Q: A loop histidine on shikimate kinase from Negativicutes sits where two helices of a 93-residue minibinder meet it.

The target kinase: MRIAVVGVCASGKTTLVQGLKDAGFDAYNVAQEHSCIRAFWNKHRPDILVMIDATLPAIKKRRRVSWTEERLVVQHERLRDAREHADLYLQTDDLSAAEVLEMVVAFLREKGA

The starting binder: GKEEEEALDLVYDIAKNQEELVNAKDAYLEDSSKKTFDDVLKKYEKLSKLLEKSKDKVFKSGNKEYILSYISNYKMAEKVKSQLLKDYELRNQ

Predicted complex (target, then binder):
Amino acid sequence: MRIAVVGVCASGKTTLVQGLKDAGFDAYNVAQEHSCIRAFWNKHRPDILVMIDATLPAIKKRRRVSWTEERLVVQHERLRDAREHADLYLQTDDLSAAEVLEMVVAFLREKGA
Amino acid sequence: GKEEEEALDLVYDIAKNQEELVNAKDAYLEDSSKKTFDDVLKKYEKLSKLLEKSKDKVFKSGNKEYILSYISNYKMAEKVKSQLLKDYELRNQ
């Protein structure tokens, strides 16, 4: 079972993907937010699509970034098709990395992964 | 066909390298050291070489989404390098 993970820049995708790999899942990150290709996430035909999201204020609390709300709007535009096809969508503003991982693992096990 | 599939593979790698470059710049903003500065330059050079190698195949594909994605990533990479160099110069005056 292949699990594609997408989300806005600095949303915690890399941490989530590593946590899923450590738990034994076949997860990988897709840089959909850096692509103008609508269904870029589907290049490798994943079985499950997980999207995580965060607001700019939450991202800025976690780390320093040089980009603005305008760039986040562009990233959301690039992620629109992924958002529509996501099997799981998580808004992570008020969640720790461990909580995000626990929620995704629970979802995947419910799906029979 | 094969040419369009190869162009998509290149655009995929370009987007992945763009993500790495942006992450390196964010790390530089967290800790503006010679080490983090050099890492941004390393990521930029890797992406710049990939863009150079990929240009002909991406443009010959004729796929508007691939070409637009290429141009967007090229412009962003140049912006990141320019902003990095200006920031580093100001900190070392």
């Amino acid at each position: 079972m292949r699990i594609a993970v997408v989300g806005v820049c600095a949303s915690g995708k890399t941490t989530l993907v590593q946590g899923l790999k450590d738990a034994g899942f076949d997860a990988y990150n897709v840089a959909q937010e850096h692509s103008c290709i609508r269904a870029f996430w589907n290049k490798h035909r994943p079985d499950i699509l997980v999207m995580i999201d965060a607001t700019l204020p939450a991202i800025k609390k976690r780390r320093r970034v040089s980009w603005t709300e305008e760039r986040l709007v562009v990233q959301h535009e690039r992620l629109r098709d992924a958002r529509e096809h996501a099997d799981l969508y998580l808004q992570t503003d008020d969640l720790s990395a461990a909580e995000v991982l626990e929620m995704v693992v629970a979802f995947l096990r419910e799906k029979g992964a | 066909g094969k040419e369009e599939e190869e162009a998509l593979d290149l655009v995929y790698d370009i987007a992945k390298n763009q993500e790495e470059l942006v992450n390196a710049k964010d790390a530089y903003l967290e800790d503006s050291s010679k080490k983090t500065f050099d890492d941004v330059l390393k990521k930029y050079e890797k992406l710049s070489k990939l863009l150079e190698k990929s240009k002909d195949k991406v443009f010959k594909s004729g796929n508007k989404e691939y070409i637009l994605s290429y141009i967007s990533n090229y412009k962003m990479a140049e912006k990141v390098k320019s902003q990095l160099l200006k920031d580093y110069e100001l900190r070392n005056q």

What surrounds that histidine?

A: It is the target's His34, in a loop continuing through Ser35, Cys36 and Ile37. Binder helix 3 lies along this loop, while helix 1 stretches from the target's Phe40 and Lys43 to its Arg63 and Arg64. All structures and outcomes here are computed predictions, not laboratory measurements. Each step makes substitutions in the parent, the best binder so far.

Q: What does Glu65 to Asn do?

A: Glu65, on helix 3, rests against the target's Ile37. The substitution is predicted to be deleterious. Asn only grazes target Cys36 and Ile37, probably because it is too short to pack as Glu does.

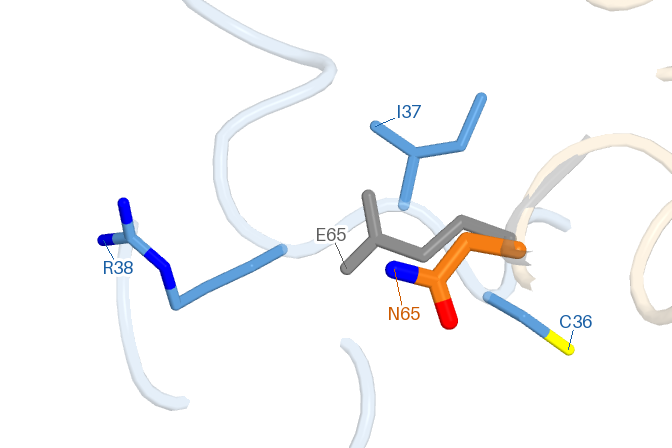
Glu65 to Asn, with the old side chain gray, the new one orange, and target Cys36, Ile37 and Arg38 blue. The close-ups each come from a single predicted structure, whose polar contacts are dashed; the description keeps to bonds found in a majority of the models.

Q: And Glu30 to Gln, on helix 1?

A: Glu30 touches target Arg63 and hydrogen-bonds to the Arg64 backbone. This is predicted to be neutral, so the parent stays. Gln keeps the hydrogen bond and leans on Arg64, suggesting that the charge is dispensable.

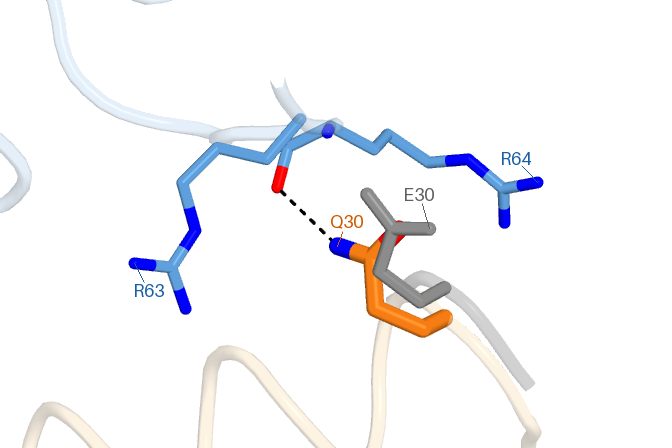
Glu30 to Gln, beside target Arg63 and Arg64.

Q: What about Tyr12 to Trp?

A: Tyr12, on helix 1, lies against target Phe40, Lys43 and His44. Trp is predicted to be beneficial and is carried forward. It keeps those partners and also reaches target Tyr28 and Val30, so its larger ring system likely buries more nonpolar surface.

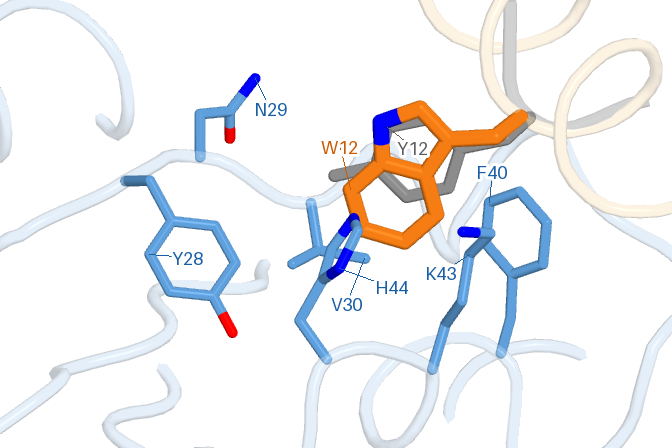
Tyr12 to Trp, among target Tyr28, Val30, Phe40, Lys43 and His44.

Q: How does Glu30 to Asp fare?

A: Glu30 bonds to the target's Arg64 backbone. The prediction is neutral, and Glu stays. Asp holds that bond and adds a salt bridge to target Arg63, which may barely repay the cost of shedding water.

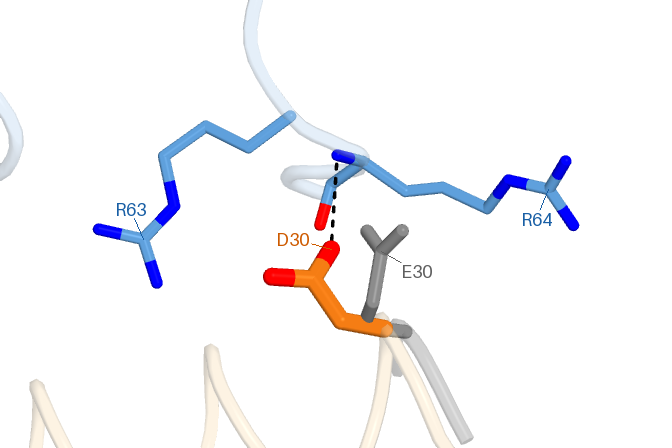
Glu30 to Asp, near target Arg63 and Arg64.

Q: Suppose Leu8 to Tyr, Lys25 to Arg and Ser69 to Met come together?

A: On the target, Leu8 touches Lys43, Lys25 brushes Ser66, and Ser69 sits against Cys36, hydrogen-bonding to its backbone. The set is predicted to be strongly deleterious, leaving no reliable binding arrangement. Met lacks the hydroxyl for that bond, but any of the three could be responsible.

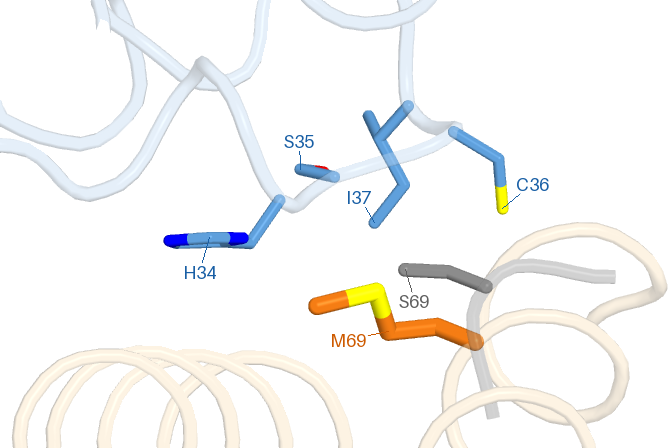
Ser69 to Met, along target His34 through Ile37.

Q: And Leu8 to Ile, Asp9 to Arg and Glu65 to Trp?

A: Leu8 touches target Lys43, Asp9 forms a salt bridge with it, and Glu65 meets target Ile37. A strongly deleterious effect is predicted, and the binder's placement becomes uncertain. Arg facing a lysine plausibly turns attraction into repulsion, though its share is not isolated.

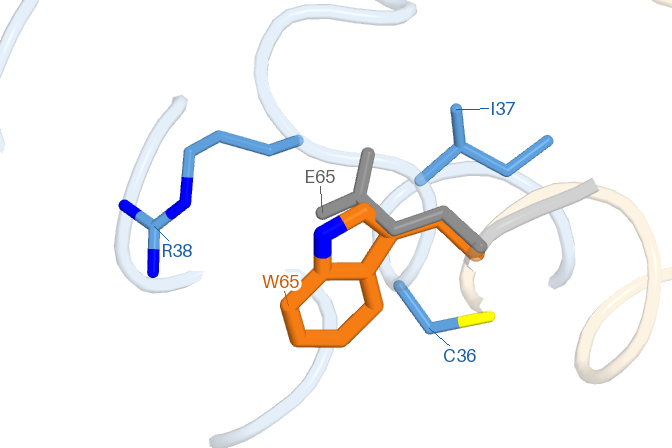
Glu65 to Trp, beside target Cys36, Ile37 and Arg38.

Q: What of Ala15 to Arg, Val22 to Glu and Glu30 to Asn?

A: Ala15 nestles against target His34 and Phe40, Val22 also meets His34, and Glu30 bonds to the target's Arg64 backbone. This step is predicted to be severely deleterious. No dependable complex emerges, perhaps because charged side chains replace small nonpolar ones around the histidine.

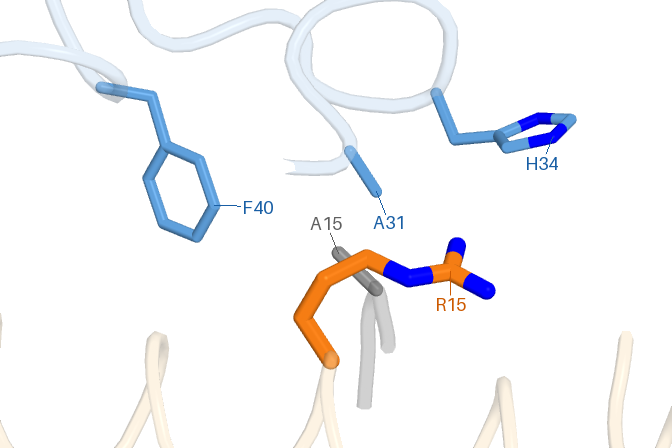
Ala15 to Arg, with target Ala31, His34 and Phe40.

Q: How about Ala15 to Pro, Glu19 to Pro and Asp26 to Glu?

A: Ala15 touches target His34 and Phe40. Glu19 pairs with target Lys13, hydrogen-bonds to Asn29 and contacts Ala31 and His34, close to the like-charged Glu33. Asp26 skims target Arg64 through Trp67. Together the substitutions are predicted to be highly deleterious, with no trustworthy placement. Proline lacks a backbone amide hydrogen, so two of them probably disrupt helix 1.

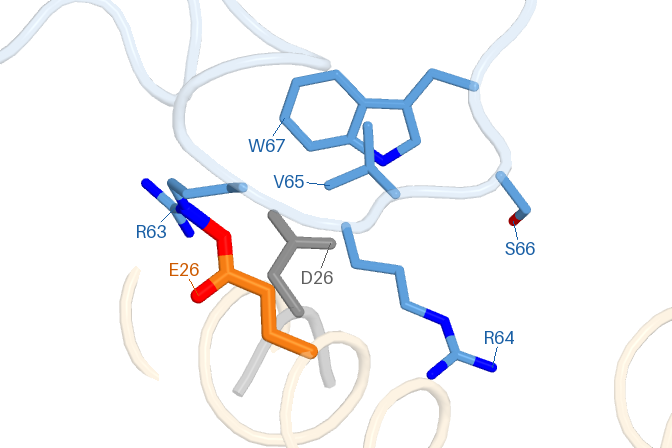
Asp26 to Glu, alongside target Arg63 through Trp67.

Q: What does Trp12 to Leu do alone?

A: Trp12 spans target Tyr28, Val30, Phe40, Lys43 and His44. Leu is predicted to be strongly deleterious, and the binder finds no convincing position. Hydrophobicity alone seems insufficient where a broad aromatic ring fits.

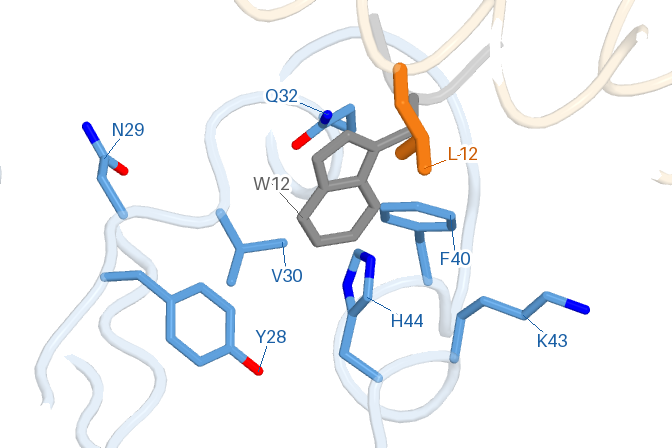
Trp12 to Leu, amid target Tyr28, Val30, Phe40, Lys43 and His44.

Q: And Val11 to Leu, Leu68 to Glu and Ser72 to Val?

A: On the target, Val11 touches Ile37, Leu68 touches Cys36, and Ser72 hydrogen-bonds to Arg78. The combination is predicted to be beneficial and becomes the parent. Leu11 only brushes target Ile37 and Phe40, while Glu68 and Val72 both press on Cys36. Binder Glu30 and Ser69 gain packing on target Arg64 and Ile37, respectively. Covering the loop may outweigh the lost hydrogen bond, though no single substitution can take the credit.

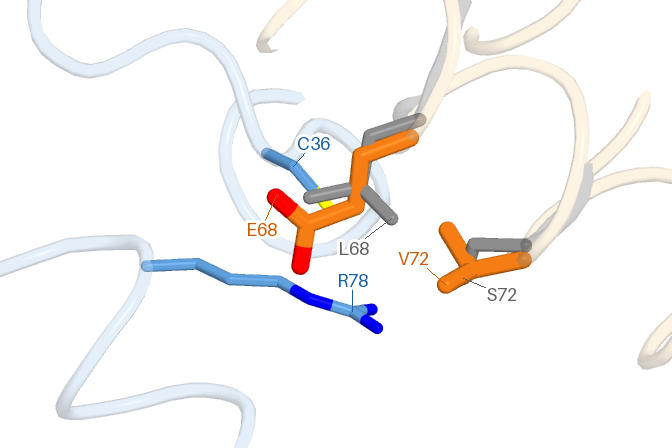
Ser72 to Val and Leu68 to Glu, with target Cys36 and Arg78.

Q: What follows from Trp12 to Val, Tyr66 to Val and Ser69 to Ile?

A: Trp12 covers the target's Phe40 patch, Tyr66 meets target Ile37, and Ser69 touches Cys36 and Ile37 while bonding to the Cys36 backbone. The predicted effect is severely deleterious, with no credible complex. Removing two aromatic rings and a hydroxyl likely undermines the contacts of both helices.

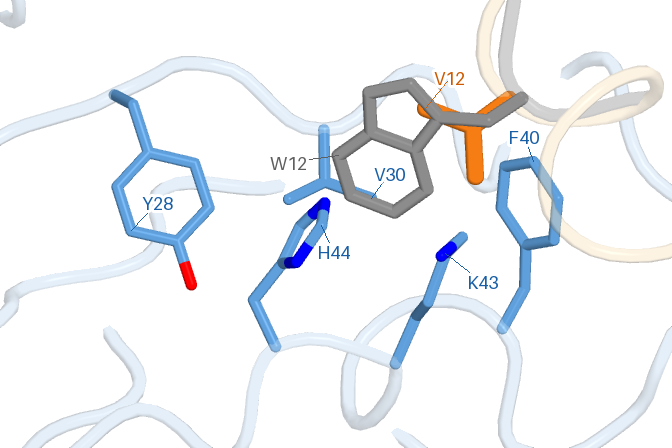
Trp12 to Val, overlaid on the parent's pose, with target Tyr28, Val30, Phe40, Lys43 and His44.

Q: And Gln18 to Ser?

A: Gln18 lies against target His34. The change is predicted to be neutral and is not kept. Ser still touches His34, so length seems unimportant here. Target Arg71 gains a salt bridge with binder Asp26 but also nears the like-charged binder Lys25.

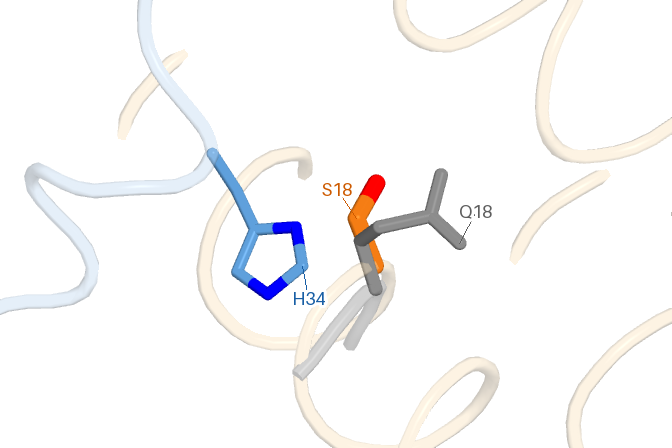
Gln18 to Ser, next to target His34.

Q: What about Glu3 to Ile, Lys25 to Ala and Ser69 to Thr?

A: Glu3 has no lasting target contact, Lys25 grazes target Ser66, and Ser69 holds the target's Cys36 backbone and touches Cys36 and Ile37. These are predicted to be beneficial, and all three enter the parent. Ile3 and Ala25 make no stable contact, while Thr69 keeps the hydrogen bond and packs against target Ser35. Binder Leu29 gains target Val65, though Glu19 and Glu30 lose their packing on target His34 and Arg64. Thr's extra methyl may improve the fit, but the other substitutions could contribute.

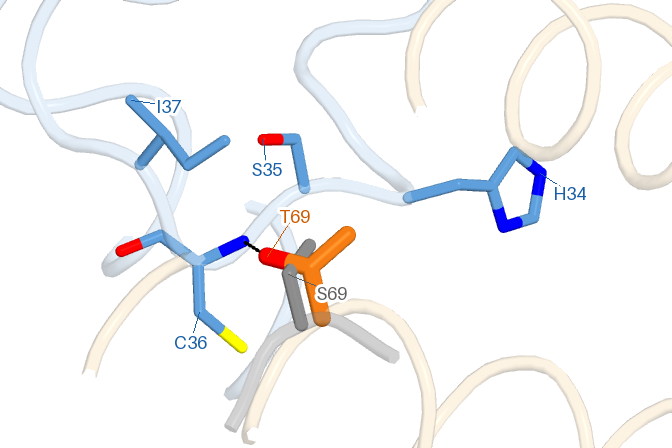
Ser69 to Thr, along target His34 through Ile37.

Q: How do Trp12 to Ala, Glu30 to Gln and Asn73 to Glu fare?

A: Trp12 covers the target's Phe40 patch, while Glu30 and Asn73 bond to the target backbone at Arg64 and His34. They are predicted to be highly deleterious, leaving the binding geometry unresolved. Losing the ring is the likeliest cause, given Leu's result there, although Glu73 may add to it.

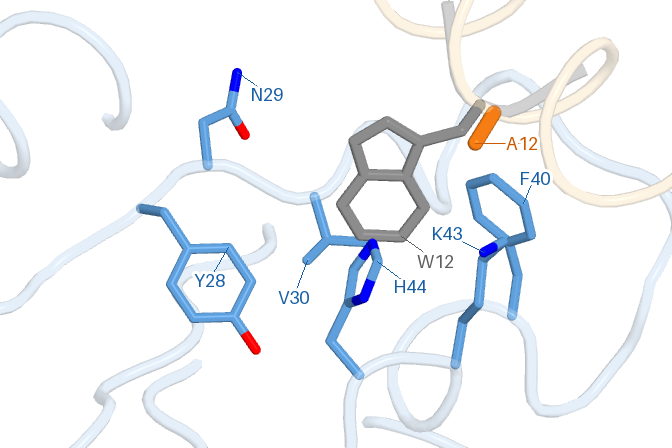
Trp12 to Ala, among target Tyr28, Val30, Phe40, Lys43 and His44.

Q: And Trp12 to Tyr, Ala15 to Ile and Thr69 to Ser?

A: Trp12 and Ala15 share target Phe40, and Thr69 engages target Ser35 and the Cys36 backbone. The prediction is strongly deleterious. On the target, Tyr12 misses Tyr28 and Val30, Ser69 touches Ile37 without the backbone bond, and Ile15 meets Ala31, His34, Ser35 and Phe40. Since Ser69 makes that bond in earlier parents, bulk at position 15 may be displacing the loop.

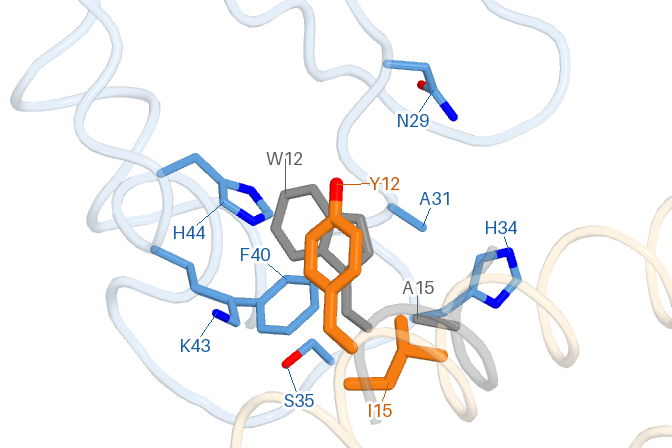
Trp12 to Tyr and Ala15 to Ile, with target Ala31, His34, Ser35, Phe40, Lys43 and His44.

Q: What of Tyr66 to Leu, Thr69 to Glu and Asn73 to Gln?

A: Along the target loop, Tyr66 meets Ile37, Thr69 meets Ser35 and Cys36, and Asn73 bonds to the His34 backbone. This set is predicted to be deleterious. Both backbone bonds survive and Glu69 adds a hydrogen bond to Ser35, but Leu66 scarcely reaches Ile37. Binder Asp26 and Glu30 lose their links to target Arg63 and Arg64, so the longer side chains may shift the binder.

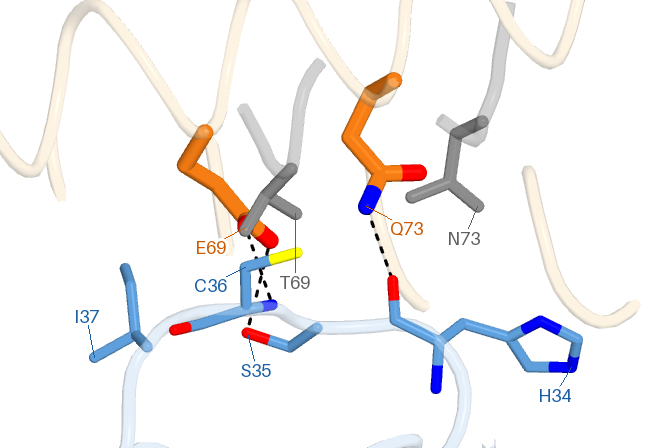
Thr69 to Glu and Asn73 to Gln, beside target His34 through Ile37.

Q: How about Ala15 to Asn, Leu29 to Glu and Glu30 to Ala?

A: On the target, Ala15 touches Phe40, Leu29 rests on Val65 and Ser66, and Glu30 bonds to the Arg64 backbone. The result is predicted to be deleterious. Asn15 and Glu29 add hydrogen bonds to target Ser35 and Ser66, but Ala30 loses its bond and binder Met76 leaves target Arg71. The new bonds may not repay burying polar groups.

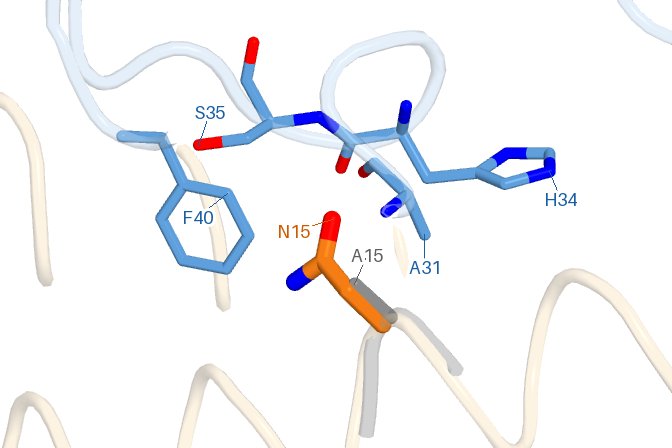
Ala15 to Asn, near target Ala31, His34, Ser35 and Phe40.

Q: And Ala15 to Leu, Tyr66 to Phe and Thr69 to Ser?

A: Ala15 touches target Phe40, Tyr66 target Ile37, and Thr69 target Ser35 and Cys36. A strongly deleterious outcome is predicted. Phe66 retains Ile37, Leu15 extends to His34 and Ser35, and Ser69 lacks the Cys36 backbone bond. Binder Asp26 loses target Arg63, and Leu29 loses Val65 and Ser66. Crowding at position 15 again seems plausible, though it never changes alone.

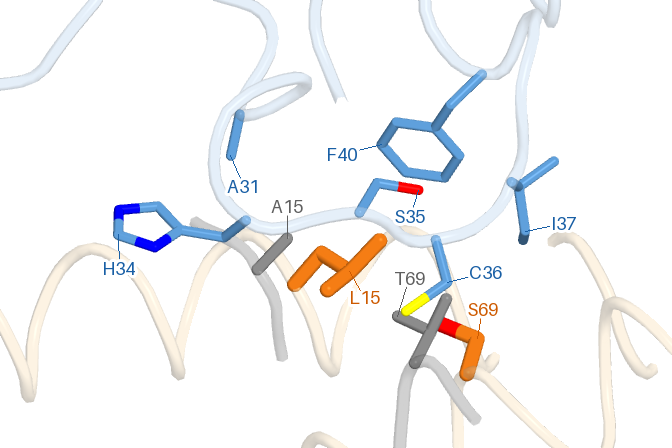
Ala15 to Leu and Thr69 to Ser, with target His34 through Ile37 and Phe40.

Q: Which design comes out best overall?

A: It carries Glu3 to Ile, Val11 to Leu, Tyr12 to Trp, Lys25 to Ala, Leu68 to Glu, Ser69 to Thr and Ser72 to Val. It is predicted to be far better than the start, with a confidently modelled interface.

Its sequence: GKIEEEALDLLWDIAKNQEELVNAADAYLEDSSKKTFDDVLKKYEKLSKLLEKSKDKVFKSGNKEYIETYIVNYKMAEKVKSQLLKDYELRNQ

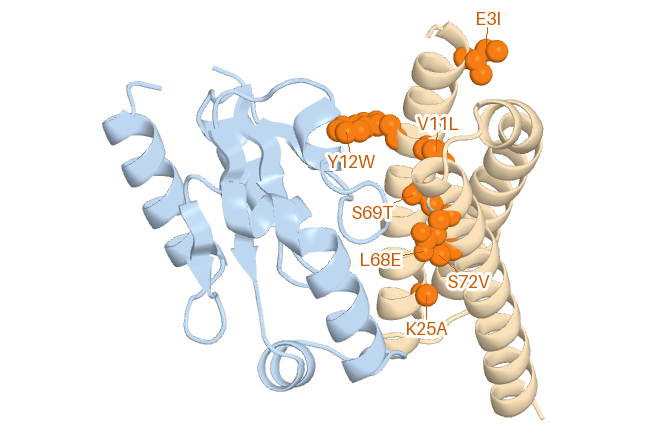
The whole final complex, with the target pale blue, the binder pale orange, and side chains differing from the start as orange spheres.

Q: What does this target want from a binder?

A: Most clearly, the predictions favor a large aromatic at binder position 12, with Trp reaching from target Phe40 to Tyr28 and Val30. On the evidence of combined substitutions, they also favor a small Ala15 and a helix 3 that hugs the target's His34 loop: Thr69 and Asn73 bonding to its backbone, with Glu65, Tyr66, Glu68 and Val72 covering target Cys36 and Ile37. The acidic Asp9, Glu19 and Asp26 pair with target Lys43, Lys13 and Arg63, while binder positions 18 and 30 tolerate modest polar changes.

The predictions disfavor a non-aromatic residue at 12 and Asn at 65, along with combinations that put bulk at 15, larger side chains at 69, positive charge at 9 or prolines in helix 1. An extra hydrogen bond or salt bridge does not by itself promise a predicted gain.